Researcher: The target is the S4 RNA-binding domain of Orientia tsutsugamushi tyrosine--tRNA ligase: IPITELLVTIGLAKTKSEGKRLIQGNGIRINNIKVNNINLVVQLHDFIDQVITVSLGKKCHILVKI

The starting binder is an antibody Fv: VH: QVQLVQSGAEVKKPGSSVKVSCKASGGSVRNYFISWVRQAPGQGLEWMGWILPIAGRINYAQKFQGRVIITADESSNTAYMELNSLKSEDTAVYYCAKYPFYSSDSSSAVLGFYLDIWGQGTMVTVSS VL: DIVLTQTPLSLPVSLGDQASISCRSSQSLLLLFGIYFLHWYLQKPGQSPKLLIYKVSNRFSGVPDRFSGSGSGTDFTLKISRVEAEDLGVYFCSQYTSNGRETFGAGTKLELK

Predicted starting complex, target first:
Amino acid sequence: IPITELLVTIGLAKTKSEGKRLIQGNGIRINNIKVNNINLVVQLHDFIDQVITVSLGKKCHILVKI
Amino acid sequence: QVQLVQSGAEVKKPGSSVKVSCKASGGSVRNYFISWVRQAPGQGLEWMGWILPIAGRINYAQKFQGRVIITADESSNTAYMELNSLKSEDTAVYYCAKYPFYSSDSSSAVLGFYLDIWGQGTMVTVSS
Amino acid sequence: DIVLTQTPLSLPVSLGDQASISCRSSQSLLLLFGIYFLHWYLQKPGQSPKLLIYKVSNRFSGVPDRFSGSGSGTDFTLKISRVEAEDLGVYFCSQYTSNGRETFGAGTKLELK
Repeated sequence: IPITELLVTIGLAKTKSEGKRLIQGNGIRINNIKVNNINLVVQLHDFIDQVITVSLGKKCHILVKI
Repeated sequence: QVQLVQSGAEVKKPGSSVKVSCKASGGSVRNYFISWVRQAPGQGLEWMGWILPIAGRINYAQKFQGRVIITADESSNTAYMELNSLKSEDTAVYYCAKYPFYSSDSSSAVLGFYLDIWGQGTMVTVSS
Repeated sequence: DIVLTQTPLSLPVSLGDQASISCRSSQSLLLLFGIYFLHWYLQKPGQSPKLLIYKVSNRFSGVPDRFSGSGSGTDFTLKISRVEAEDLGVYFCSQYTSNGRETFGAGTKLELK
């Protein structure tokens, strides 16, 4: 899944364009690793024990479970 | 376990507004992912919108955009749905329901987004 | 938004019958990692809906094994191997999209005869 689509799906961004802006502003981390590429595709192997952590800034952390 | 208890039935006139409450127990409403669904008499379920308070995010169904306001108040541990400019076709039972919560910390979003706990429903009757 | 079409809208049965309910989507539901966000709820008369099956085929806690779900793409099915009186009510399928929106099918009423 494209990272911007995931951000909209889980409610961290209202639109894919807002998702892109959040990434460009270094506001998004996946498993505590900064996302630098707005075209990043999140894959099944990015999940650890069925969980991926998506962070918005320093204070908002969402554990996404499949 | 988690429970969602809704406010009582209401009778409203056309053109007015209604605000239905959904009090959470078994956890903080801040960490809940709450959806609002209505059902007109004899009809199916209609999704209205959801709120994810931890992320400060709200999403509304297109049909209700501009008429519905969904909020959450952490201090009272209660979510609210307000529907404005009521018409007779808004007569329905209004439900709050939650998506699953799995967290080692304080919040999570479960991919799958199924509604596992439902409130008891609130009948809102709109008549002149 | 995605439209879910349930068939039949009314399904009269005798107790002990097998029942089968179809849910078809206007678009493919394969959204994330091969997971279909397609779920089934049962609403008994006078009650709130209750989750029955989630993510196509997973039975929710306390749901008897006579209930099973299957499907992929646009076609999904709920089956009840032997209908009991407690199974009567209205069955709804639902889906959640990558745009954060949810829709329900119109419902299938499972009733005697």

Where do they meet?

Modeller: CDR-H3 pairs backbone to backbone with the target strand carrying L63 and K65. CDR-H2 and CDR-L3 meet target T9 to L12, and CDR-L1 covers a hydrophobic patch including target L44, F47 and I66. HC and LC mark the binder's heavy and light chains, each numbered sequentially. All structures and binding effects here are computed and would need experimental confirmation.

Researcher: The first mutant combines HC G112A and LC G100A. The HC glycine has no steady contact; the LC one grazes target T9. Would this improve our hit?

Modeller: Yes, a predicted improvement, so it becomes the working design. LC A100 brushes target V8, T9 and G11, and CDR-H3 gains backbone hydrogen bonds to target H61. Alanine may stiffen the loops, though neither edit can be credited alone.

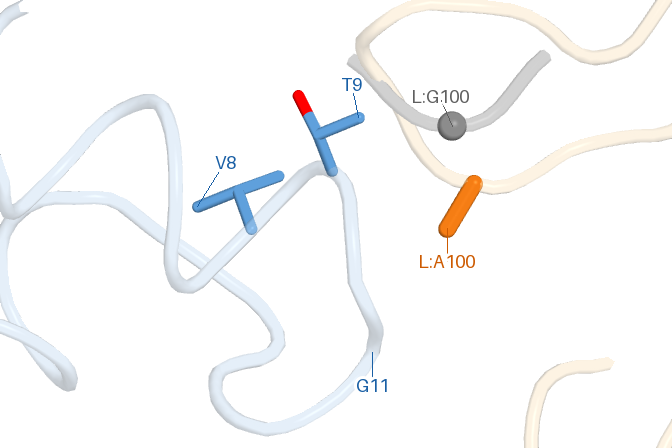
LC G100A beside target V8, T9 and G11, with the old side chain gray, the new orange and target residues blue. Here and below, any dashes link polar atoms that lie close in one sampled model; a bond that most other predictions lack is treated as absent in the text.

Researcher: Take HC S107I with HC F113A. The serine touches target K59 and bonds to H61's backbone; the phenylalanine contacts target I10 and V64. True or false: binding weakens.

Modeller: False; predicted binding is about equal, and the working design stays. Both positions lose their firm contacts, but new ones elsewhere, including HC F33 against target I62, may compensate.

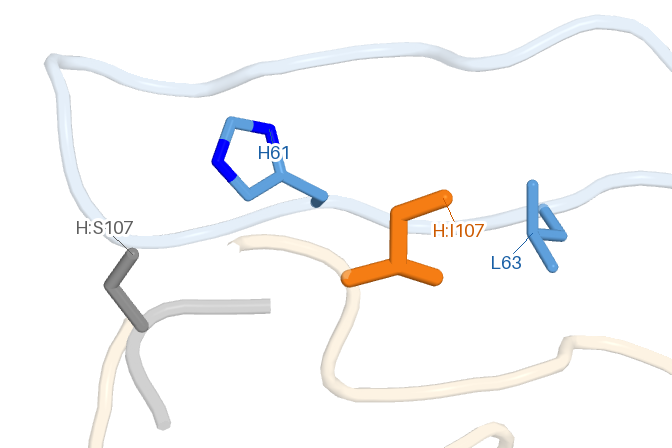
HC S107I near target H61 and L63, with the old binder laid onto the new pose.

Researcher: In what direction would HC S107N alone, replacing that same serine, move binding?

Modeller: Sharply upward in the prediction, and the edit is carried forward. Asparagine keeps serine's contacts, while HC R30 gains a hydrogen bond to target K59's backbone and HC R57 loses a salt bridge to target E18. Asparagine may settle the loop against the strand, but the contacts hardly explain so large a gain.

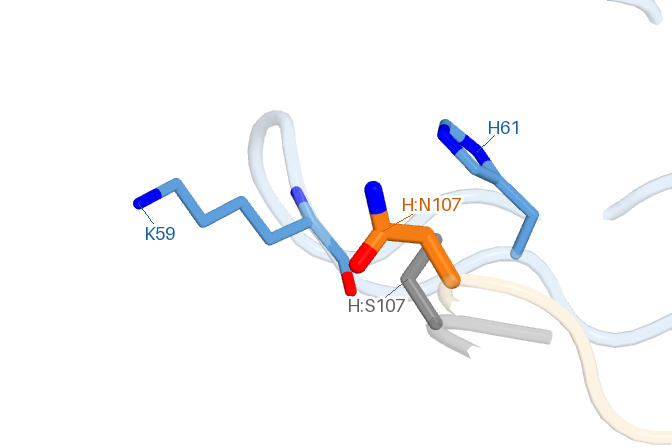
HC S107N with target K59 and H61.

Researcher: HC L52 rests against target I62, and LC L31 has no steady contact. Would HC L52I with LC L31N improve on the working design?

Modeller: No, a predicted setback. HC I52 meets target G11 instead, and LC F33 loses target V42 and Q43. Either edit might be disturbing the loops' fit.

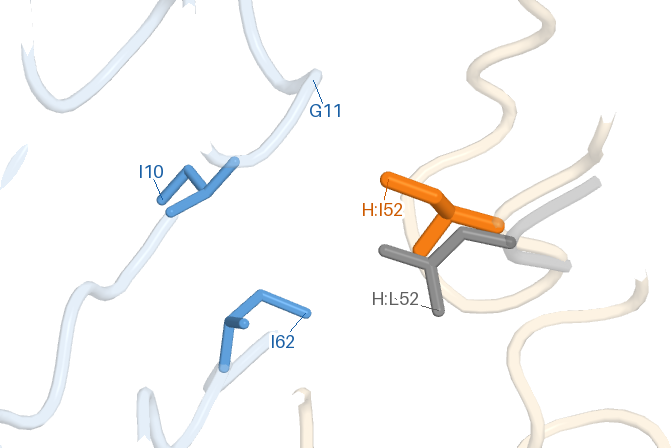
HC L52I near target I10, G11 and I62.

Researcher: Consider HC W50M and LC F33L. The tryptophan covers target G11; the phenylalanine reaches target I1, V42, Q43, L44 and F47. True or false: this mutant binds less well.

Modeller: True, as modelled. Methionine makes no steady contact, and leucine reaches only target L44, F47 and I66. Broad rings probably cover these surfaces better, though the two effects aren't separated.

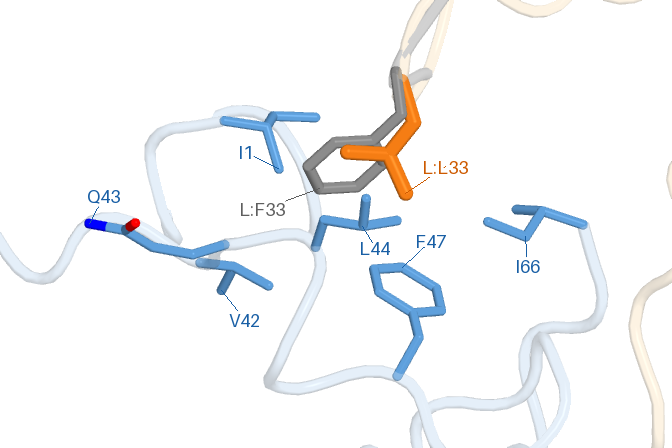
LC F33L with target I1, V42, Q43, L44, F47 and I66.

Researcher: HC R57 and LC Y96 touch target L12 and T9 respectively, each hydrogen-bonding to the backbone. Which way does binding go with HC R57Y and LC Y96Q?

Modeller: Steeply downward, by prediction. No reliable bound arrangement emerges. The replacements may lack the geometry to reach those backbone groups.

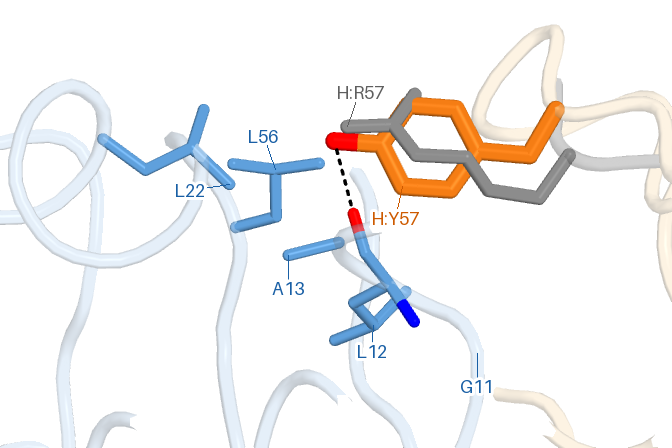
HC R57Y near target G11, L12, A13, L22 and L56.

Researcher: HC N107 holds target K59 and H61, while LC T97 skims target T9. Would HC N107Q with LC T97L be an upgrade?

Modeller: No, a large computed setback. Glutamine only brushes target K58 to H61, losing the backbone bond, and HC R30's bond goes too. Its extra methylene may fit poorly, although LC L97, still skimming T9, could contribute.

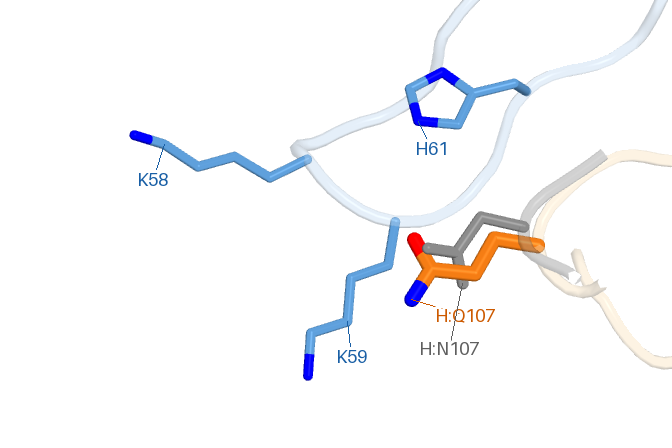
HC N107Q with target K58, K59 and H61.

Researcher: HC F113 lies against target V64. True or false: HC F113R weakens binding.

Modeller: True, predicted binding is far weaker, with no dependable placement. Alanine is tolerated here alongside HC S107I, so the likely trouble is a long, charged side chain beside hydrophobic target residues, more than the missing ring.

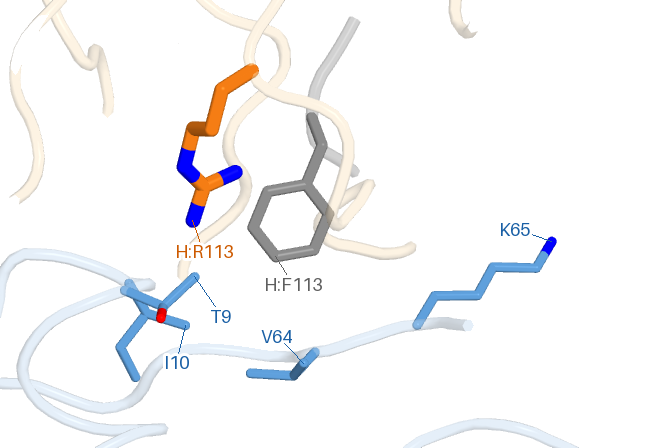
HC F113R near target T9, I10, V64 and K65.

Researcher: HC Y99 has no steady contact, and HC V110 sits against target L63. Where do HC Y99F and HC V110T take binding?

Modeller: Upward in the prediction, and both join the working design. HC F99 still makes no steady contact, and HC T110 lightly touches target L63 and K65. Threonine retains valine's strand-friendly branching, but the contacts don't explain the gain.

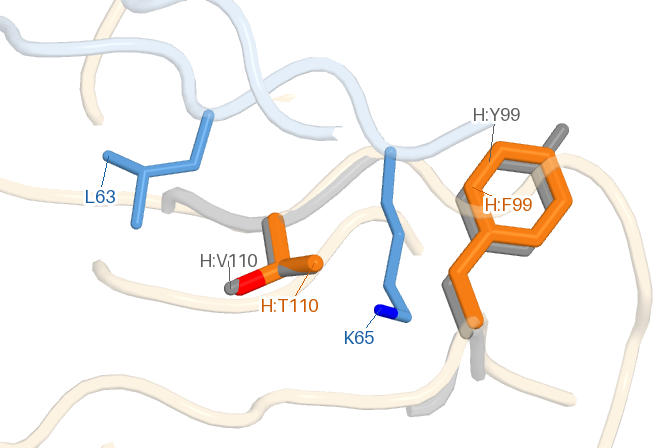
HC V110T and HC Y99F, with target L63 and K65.

Researcher: Would LC L31F with LC T97P improve our hit? The leucine is clear of the target; the threonine grazes target T9.

Modeller: No, it's a modelled setback, although phenylalanine now contacts T9 and proline still grazes it. Proline may strain CDR-L3, or the ring may fit awkwardly.

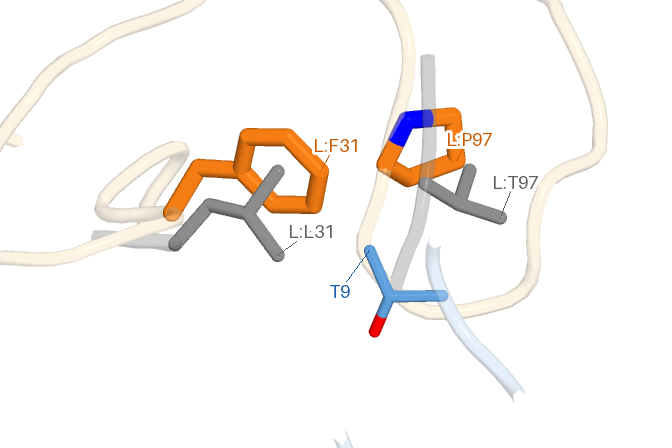
LC L31F and LC T97P with target T9.

Researcher: HC Y102 leans on target K65, and LC Y96 bonds to target T9's backbone. True or false: HC Y102R with LC Y96L binds less well.

Modeller: True, far less well in the prediction, with no trustworthy complex. Leucine cannot make tyrosine's side-chain hydrogen bond, and arginine may repel K65. Either could be responsible.

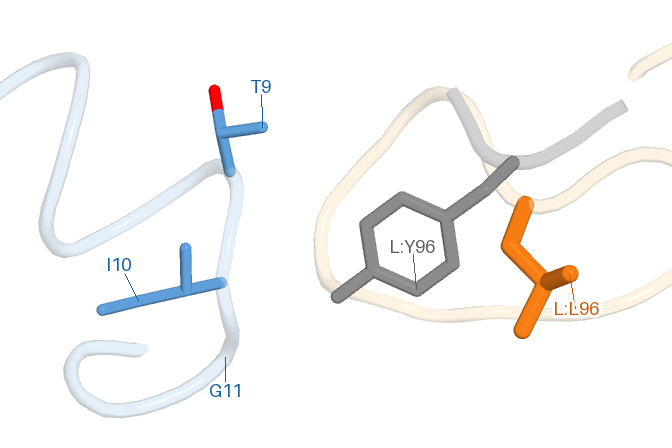
LC Y96L near target T9, I10 and G11.

Researcher: HC N59 brushes target K14, and LC S98's backbone bonds to target T9. How would HC N59Y with LC S98Y move binding?

Modeller: Predicted binding stays put, as does the working design. HC Y59 contacts target G11 and K14 and bonds to A13's backbone, but HC I58 loses its bond to K14, perhaps cancelling the benefit. LC Y98 keeps the backbone bond.

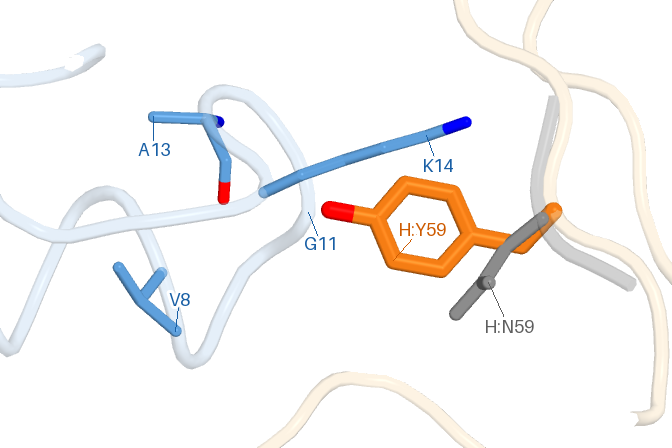
HC N59Y with target V8, G11, A13 and K14.

Researcher: HC L111 nestles against target I10 and I62, pairing with the backbone of L63 and K65. LC L31 has no steady contact. Would HC L111H with LC L31N help?

Modeller: No, a large predicted setback. Histidine touches only target L63, and its backbone pairing is gone. A polar ring probably suits this hydrophobic spot poorly. However, LC N31, which makes no steady contact, appears in another weaker mutant and may share the blame.

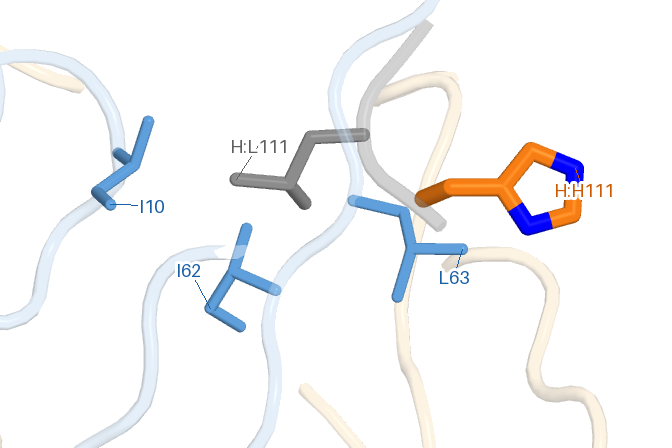
HC L111H with target I10, I62 and L63.

Researcher: LC T97 and LC N99 skim target T9 and V8 respectively. True or false: LC T97S with LC N99S weakens binding.

Modeller: False; it's expected to bind about as well, and the working design stands. Both serines keep those glancing contacts, suggesting that small polar residues suffice.

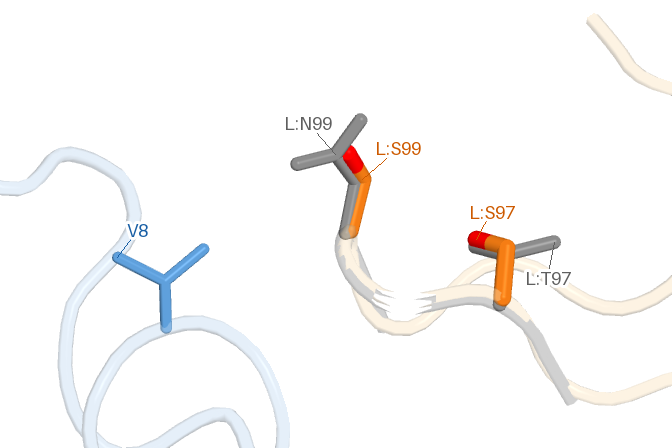
LC T97S and LC N99S with target V8.

Researcher: What direction for HC Y102F, at the tyrosine against target K65?

Modeller: None in the prediction, so tyrosine stays. Phenylalanine keeps the contact, suggesting that the ring does the work and the hydroxyl is dispensable.

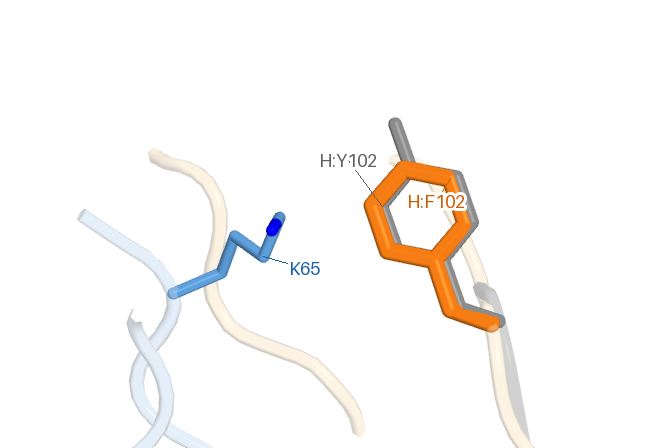
HC Y102F with target K65.

Researcher: HC R57 bonds to target L12's backbone, and LC A100 brushes target V8, T9 and G11. Would HC R57I with LC A100P improve our hit?

Modeller: No, a large computed setback. Isoleucine, with no side-chain donor, only grazes target G11 and L12, and proline makes no steady contact. LC Y96 also loses its bond to T9, so proline may be reshaping CDR-L3.

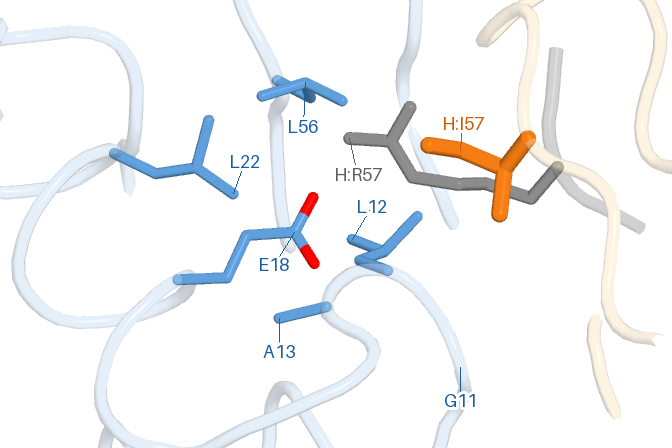
HC R57I near target G11, L12, A13, E18, L22 and L56.

Researcher: LC Y36 has no steady contact, and LC S98 bonds to target T9. True or false: LC Y36N with LC S98K binds less well.

Modeller: False; predicted binding is comparable, and neither edit is kept. LC N36 stays clear of the target. Lysine preserves the T9 bond, as tyrosine does, presumably because it comes from the binder's backbone.

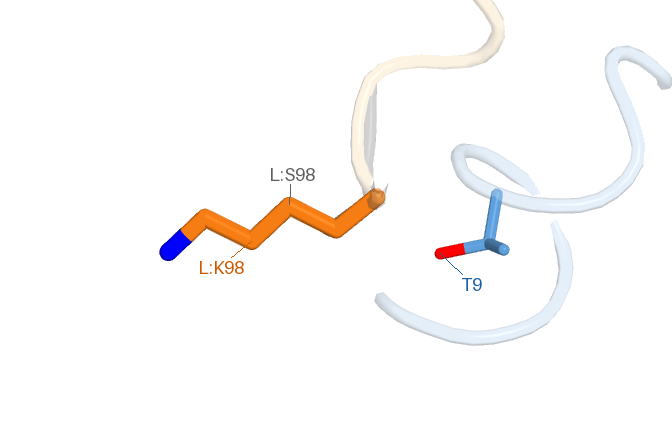
LC S98K with target T9.

Researcher: Which design comes out best overall?

Modeller: The one carrying HC Y99F, S107N, V110T and G112A, plus LC G100A. It has a confidently modelled interface and is predicted to bind far better than the start: VH: QVQLVQSGAEVKKPGSSVKVSCKASGGSVRNYFISWVRQAPGQGLEWMGWILPIAGRINYAQKFQGRVIITADESSNTAYMELNSLKSEDTAVYYCAKFPFYSSDSNSATLAFYLDIWGQGTMVTVSS VL: DIVLTQTPLSLPVSLGDQASISCRSSQSLLLLFGIYFLHWYLQKPGQSPKLLIYKVSNRFSGVPDRFSGSGSGTDFTLKISRVEAEDLGVYFCSQYTSNARETFGAGTKLELK

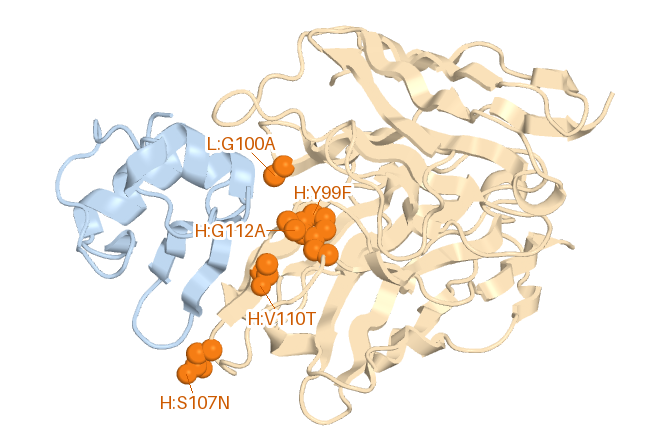
The final complex, with the target pale blue, the binder pale orange and side chains differing from the start as orange spheres.

Researcher: What does this target want from a binder?

Modeller: The predictions favor backbone pairing between CDR-H3 and target H61, L63 and K65, with asparagine at HC 107, the clearest single gain, and leucine at HC 111 against target I10 and I62. They favor keeping the hydrogen-bond donors HC R57 and LC Y96 for the backbone of target L12 and T9. Rings appear to suit HC 50 over target G11, HC 102 beside target K65, and LC 33 on the patch around target F47. LC 98 accepts varied side chains.

They argue against arginine at HC 113 and, less certainly because those edits come in pairs, against glutamine at HC 107, histidine at HC 111, arginine at HC 102 and proline at LC 97 or 100.